# Side-chain edits in a minibinder against NinB

The target was the NinB protein from Moraxella.

Target sequence: MRRIDRQNQSFRLINADIAQNCFKAIQEAVADTLNTLHNVVVTIGIDDDKARSNAQNRLYWSWLHELESQTGQDDEWWHCYFKRLFLARIYARDDGEFAEMAQSIKRCKGVINDTLYENIAMSVIKNISTTKANTKQFAEYLTKIELWAVANGFKVTTPQELEWVR

Starting binder sequence: MIYEYDIKFIDSDGETLSYLITIKNDNPELAMIYALLKVVEKFYDKKGGEPLSDKDFENILNAFEKLMSDQSIKDFLNKYKEVKKQ

A model of the two together, with the target as the first chain:
């Protein structure tokens, strides 16, 4: 009796190529259950904003894992790096209270020791969360990361079935 | 949530200072960091725009620690003090 160790997959069927990939994935899953006591289950649903948000988050972390594989730098380091580079600026643009805090941090440069300044700035970055981003902000964040990756010679992969989250 | 900070300390010149800071934020650690930044700015302005001494900054941090009963905020301040030792 074989053990089945297969991750769940999700496809948004917006064109024939994606539908074909979905069918191929079903065929492969069925083949993996051959001569086992398990069966393939397919769930069909209509997407919503929560599904988009969840898919955006999964795509984001898959990109951080790809960057870890390409560079040896762990995914949490990339998480903080991109939050500082892109997400903090998006939040400062869209949230007046965050914008005011960002200005207070900027004003404190030269007021306190430079090492202390950087430690406060990083503490803010560690405490901001991607989960506060709406799907429009997250889409922008993903686009900025992708453009950065191309410009710096790194590859991040958007599977065809996840292109709709962009 | 609304967080209120009544921060009192004695500066390096021996002057007793008091600052009342109100922060609206959903994250208590960000609210505390923001309150800290506001106290630093007010002290900087009161002292005529001179950079803060490390001792005055430490006195401000200690005032926040004494005010805070929440262990998560004390843990944040302790992490910050450990980084300062670099």
């Amino acid at each position: 009796m074989r053990r089945i160790d297969r991750q769940n997959q999700s496809f948004r069927l917006i064109n024939a190529d994606i539908a074909q990939n979905c069918f191929k994935a079903i065929q492969e899953a069925v083949a993996d259950t051959l001569n086992t006591l398990h069966n393939v289950v397919v769930t069909i649903g209509i997407d919503d904003d929560k599904a988009r948000s969840n898919a955006q988050n999964r795509l984001y972390w898959s990109w951080l894992h790809e960057l870890e594989s390409q560079t040896g730098q762990d995914d949490e380091w990339w998480h903080c790096y991109f939050k500082r580079l892109f997400l903090a600026r998006i939040y400062a643009r869209d949230d007046g209270e965050f914008a005011e805090m960002a200005q207070s941090i900027k004003r404190c440069k030269g007021v306190i020791n430079d090492t202390l300044y950087e430690n406060i700035a990083m503490s803010v970055i560690k405490n901001i969360s991607t989960t506060k981003a709406n799907t429009k902000q997250f889409a922008e964040y993903l686009t900025k990361i992708e453009l950065w990756a191309v410009a710096n010679g790194f590859k991040v992969t958007t599977p065809q079935e996840l292109e709709w989250v962009r | 949530m609304i967080y209120e900070y009544d921060i009192k300390f004695i500066d390096s010149d021996g002057e007793t200072l008091s600052y009342l800071i109100t922060i609206k934020n959903d994250n208590p650690e960000l609210a505390m960091i923001y309150a800290l930044l506001k106290v630093v700015e007010k002290f900087y302005d009161k002292k005529g725009g001179e950079p803060l001494s490390d001792k005055d900054f430490e006195n401000i941090l200690n005032a926040f620690e004494k005010l805070m009963s929440d262990q998560s905020i004390k843990d944040f301040l302790n992490k910050y003090k450990e980084v300062k030792k670099q």

No experiment stands behind the structures or binding outcomes described here; all were computed.

## Helix 1 and the following loop

Step 1 made the edit E29->K in binder helix 1, where the glutamate had rested against target N127 and hydrogen-bonded to it. The edit was expected to strengthen the complex. K29 still touched N127 but gave up the hydrogen bond, so the benefit may have come from the change in charge. This variant became the parent, the best design so far, on which edits were tried until another outranked it.

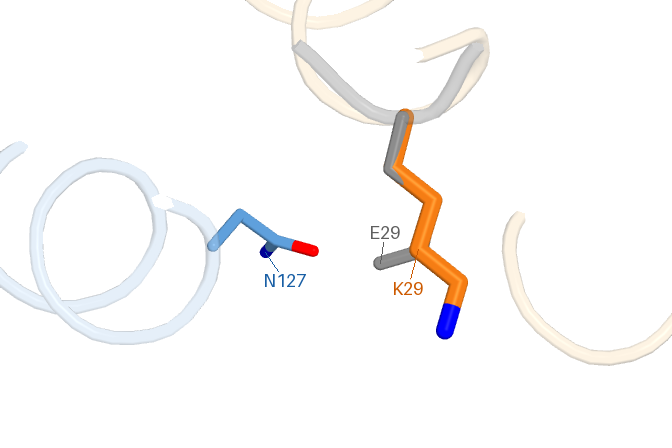
E29->K beside target N127, with the old side chain gray, the new one orange and target residues blue. Dashes in these pictures mark polar contacts in a single prediction; the text counts only contacts that most of the models share.

Step 2 combined P51->F and L52->M in the binder loop. P51 had touched target V111, while L52 had made a backbone hydrogen bond with V111 and leaned on target I112. With both edits installed, the binder was predicted to be far inferior. It could not be placed reliably on the target, leaving no contacts to explain the loss or assign it to either edit.

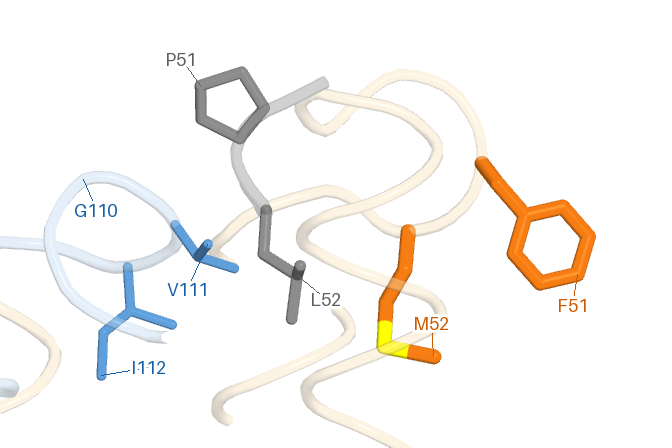
P51->F and L52->M laid onto the parent's pose, near target G110, V111 and I112.

## The helical face

Step 3 introduced F76->L in binder helix 3, where the ring had lain against target S123. The variant's predicted affinity was lower than the parent's. L76 met target N119 and I120, and binder K79 reached N119, but binder Y80 lost both residues and binder K84 left target L116. The smaller side chain may have unsettled its neighbours' packing.

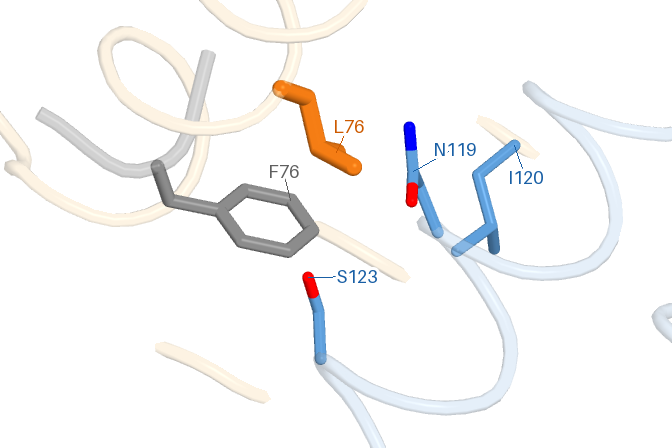
F76->L near target N119, I120 and S123, with the old binder laid onto the new pose.

Step 4 tried V40->F in helix 1, replacing a valine that contacted target C108. Compared with the parent, this binder showed a loss of computed affinity. F40 still met C108, but binder L52 and K84 parted from target I112 and L116, respectively. The bulky ring perhaps held the surfaces apart.

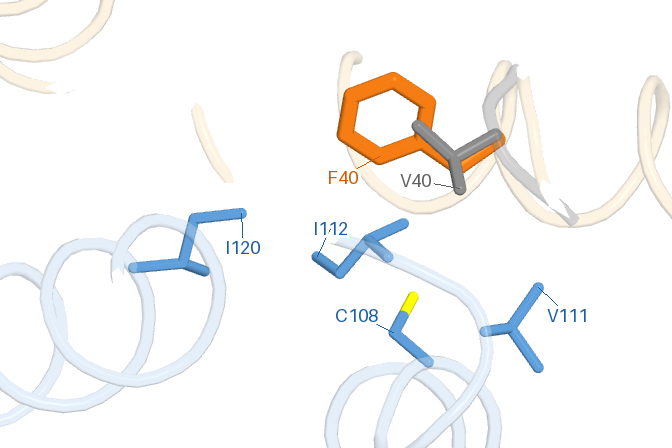
V40->F with target C108, V111, I112 and I120.

Step 5 made F57->R in helix 2, where phenylalanine had nestled against target I112, L116 and I120. The complex was predicted to be much looser. R57 kept only I112, binder L52 shifted its packing from I112 to V111, and binder I33 and Y80 lost target V124 and N119, respectively. A charged group was probably a poor replacement for a ring covering three hydrophobic side chains.

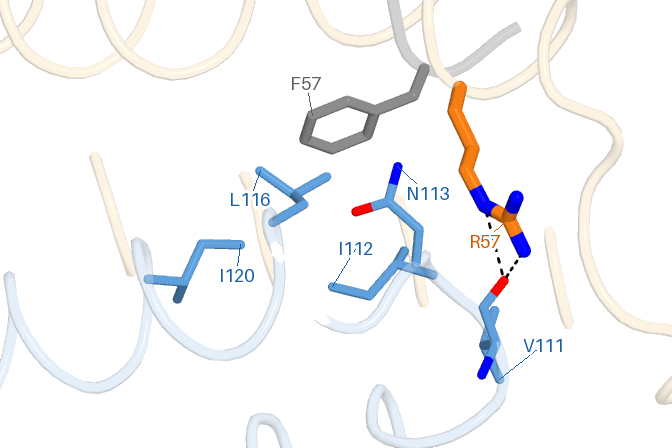
F57->R with target V111, I112, N113, L116 and I120.

## The loop facing target V111

Step 6 applied P51->K to the binder proline that lay against target V111. The edit was expected to leave the strength of the complex about unchanged, and the parent was retained. K51 touched both V111 and target I112. The rigid proline ring was apparently dispensable, and the added contact brought no evident benefit.

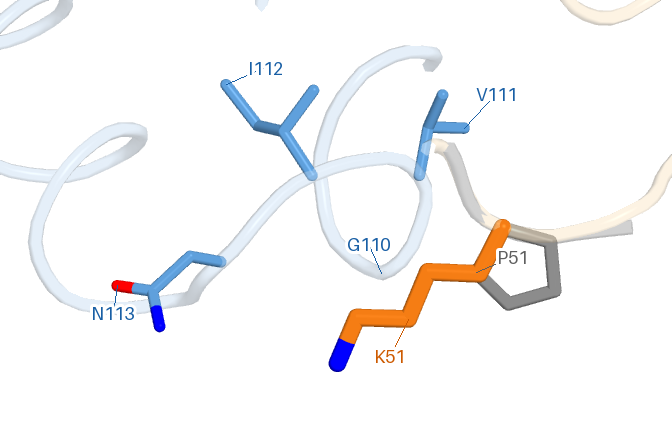
P51->K with target G110, V111, I112 and N113.

## Helix 1 near target V124 and N127

Step 7 introduced L30->K, replacing a binder leucine seated against target V124 and N127. With lysine installed, the binder was predicted to be far inferior. No dependable binding arrangement emerged, although the cost of burying a charge beside valine offered a plausible reason.

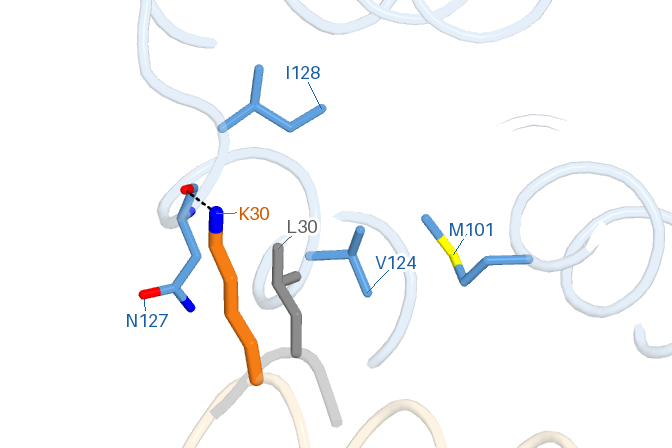
L30->K with target M101, V124, N127 and I128.

Step 8 tried L30->F at the same contact with target V124 and N127. Predicted affinity was far lower than the parent's. F30 kept both partners and added target M101 and I128, while binder L37 reached target I120. However, binder N27 lost its hydrogen bond to the N127 backbone, binder K29 left N127, and binder I33 left target S123. The ring seemed to win its own contacts by displacing its neighbours.

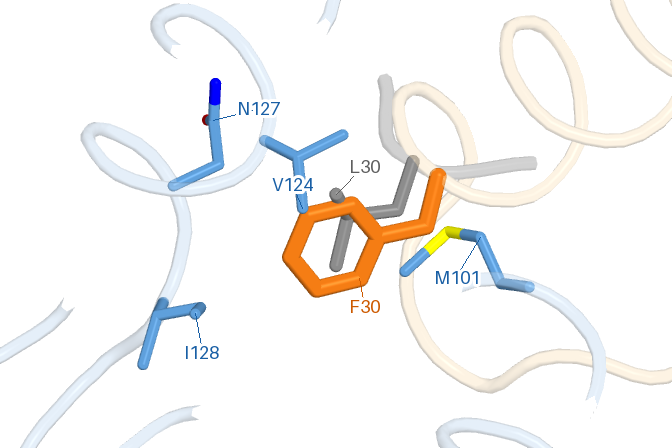
L30->F with target M101, V124, N127 and I128.

Step 9 paired L30->F with L52->K. In the parent, L30 touched target V124 and N127, and L52 engaged target I112 and the V111 backbone. The variant showed a large loss of computed affinity, and its position on the target was uncertain. Because L30->F had been so costly alone, the effect of L52->K could not be judged.

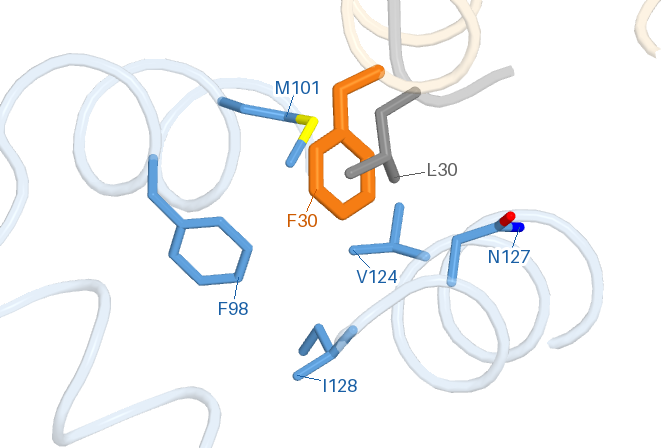
L30->F with target F98, M101, V124, N127 and I128.

Step 10 made K29->Y, replacing the binder lysine that rested on target N127. The modelled complex was about as tight as the parent's, so K29 stayed. Y29 also touched N127. Since a neutral residue served about as well as lysine, the gain in step 1 probably owed more to removing glutamate than to adding positive charge.

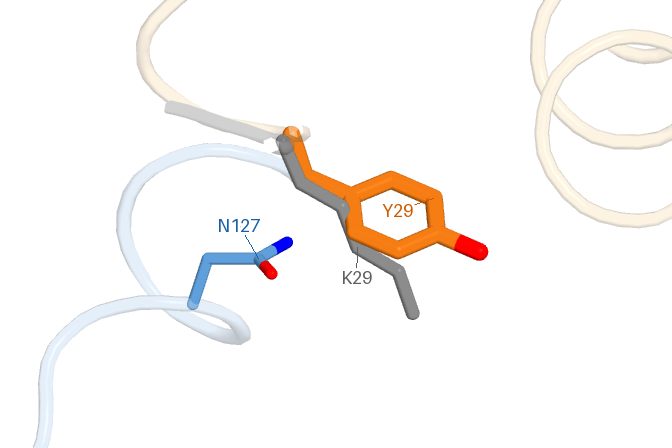
K29->Y beside target N127.

Step 11 combined I33->R and F57->Y. Binder I33 had contacted target S123 and V124, and F57 had covered target I112, L116 and I120. The pair was expected to weaken the complex greatly, and no trustworthy pose was obtained. Both edits brought polar groups to largely nonpolar contacts, so either or both could have been responsible.

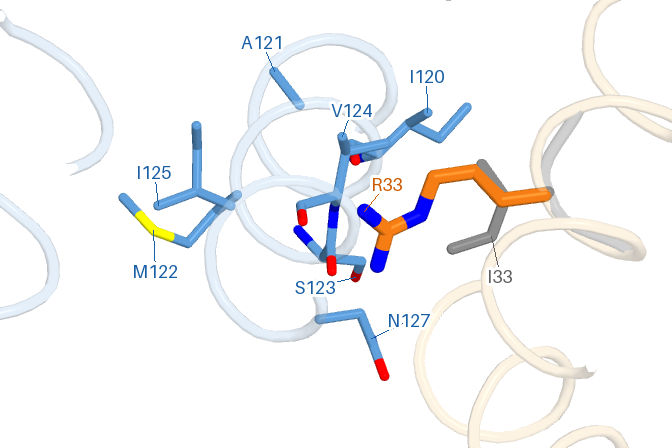
I33->R laid onto the parent's pose, near target residues including I120, S123, V124 and N127.

Step 12 applied L30->Y to the leucine against target V124 and N127. With tyrosine installed, the binder was predicted to be far inferior, and its placement remained unresolved. Together with lysine and phenylalanine, this suggested a site suited to a nonpolar side chain of moderate size.

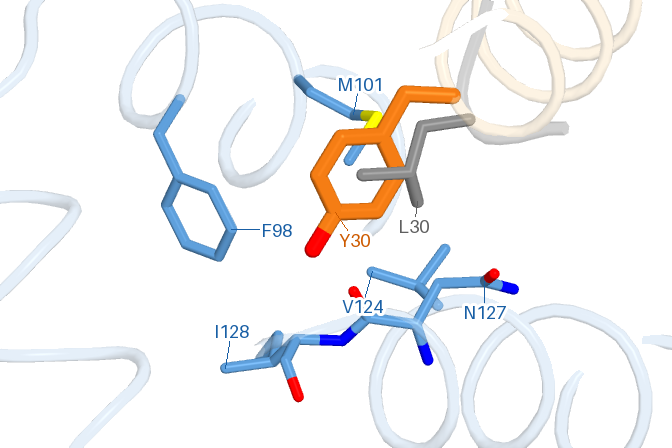
L30->Y with target F98, M101, V124, N127 and I128.

## The contacts with target E100 and V111

Step 13 joined Y34->H with L52->V. Binder Y34 had touched target E100 and M101 and hydrogen-bonded to E100, while L52 had met target I112 and bonded to the V111 backbone. Predicted affinity was higher, and the variant became the parent.

H34 stayed against E100 and M101 but hydrogen-bonded to target S104. V52 kept the backbone bond and now leaned on V111. Binder L37 and E41 gained target I120 and R107, respectively, while binder Y80 lost target N119. The smaller side chains may have let helix 1 settle closer, though neither edit could be credited alone.

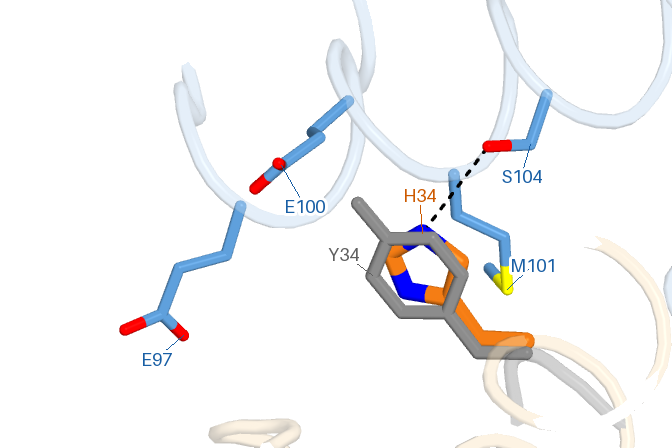
Y34->H with target E97, E100, M101 and S104.

## Helix 3

Step 14 repeated F76->L in the new parent, again replacing the ring against target S123. This binder showed essentially no change in computed affinity, and F76 was kept. As before, L76 met target N119 and I120, and binder K79 reached N119. This time no contacts were lost elsewhere, which may explain the milder result.

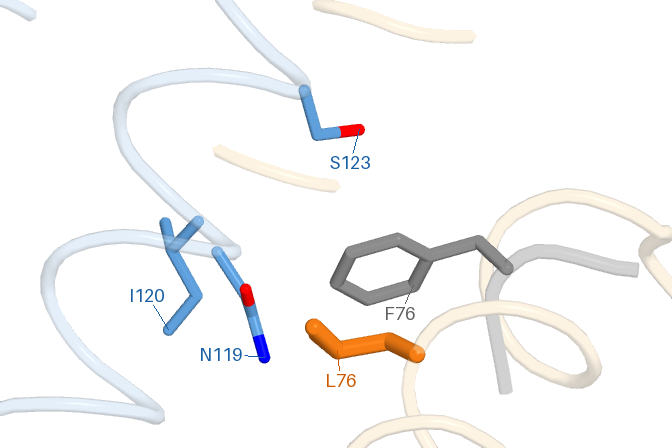
F76->L with target N119, I120 and S123.

Step 15 made K84->L, replacing a binder lysine that had no persistent target contact in this parent. The edit was predicted to favor binding and was kept. L84 only grazed target L116, but binder D54 gained a hydrogen bond to target N113, and binder Y80 and V83 met target N119 and T115, respectively. The benefit was probably indirect, perhaps through better seating of helices 2 and 3.

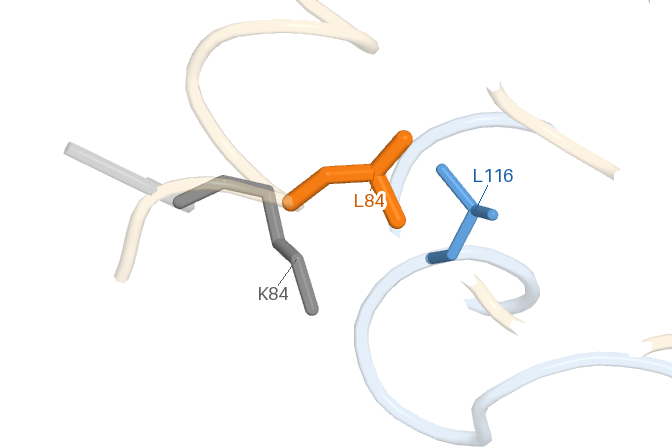
K84->L beside target L116.

## The whole interface

The best design carried E29->K, Y34->H, L52->V and K84->L, and was predicted to bind far better than the start.

Final sequence: MIYEYDIKFIDSDGETLSYLITIKNDNPKLAMIHALLKVVEKFYDKKGGEPVSDKDFENILNAFEKLMSDQSIKDFLNKYKEVLKQ

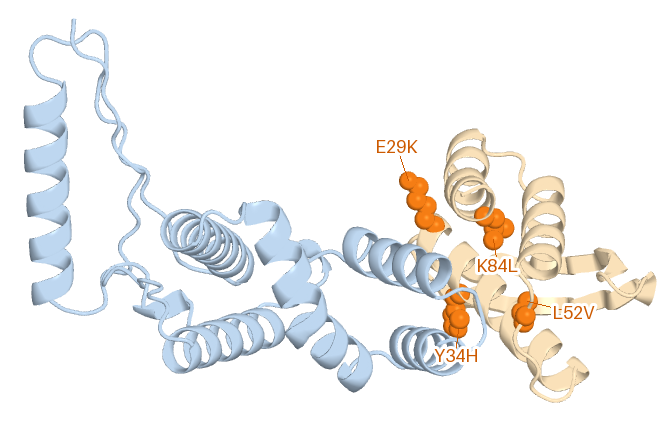
The final complex, with the target pale blue, the binder pale orange and side chains that differ from the start as orange spheres.

The predictions favored a hydrophobic binder face: L30 and I33 against target V124, L37 and V40 against target C108, and F57 across target I112, L116 and I120. In the final model, polar contacts surrounded this face. Binder N27 and V52 hydrogen-bonded to the target backbone at N127 and V111, and binder E41, D54 and Y80 to target S104, N113 and S123, respectively. Binder D26 and E41 formed salt bridges with target K132 and R107.

The clearest predicted preferences were for leucine at binder position 30 and phenylalanine at 57. The predictions also favored lysine or tyrosine over glutamate at 29, histidine at 34 together with valine at 52, and leucine at 84. Position 51 tolerated lysine, whereas 76 tolerated leucine in only one of two parents. The changes to avoid were aromatic bulk at 30 or 40 and positive charge at 30 or 57.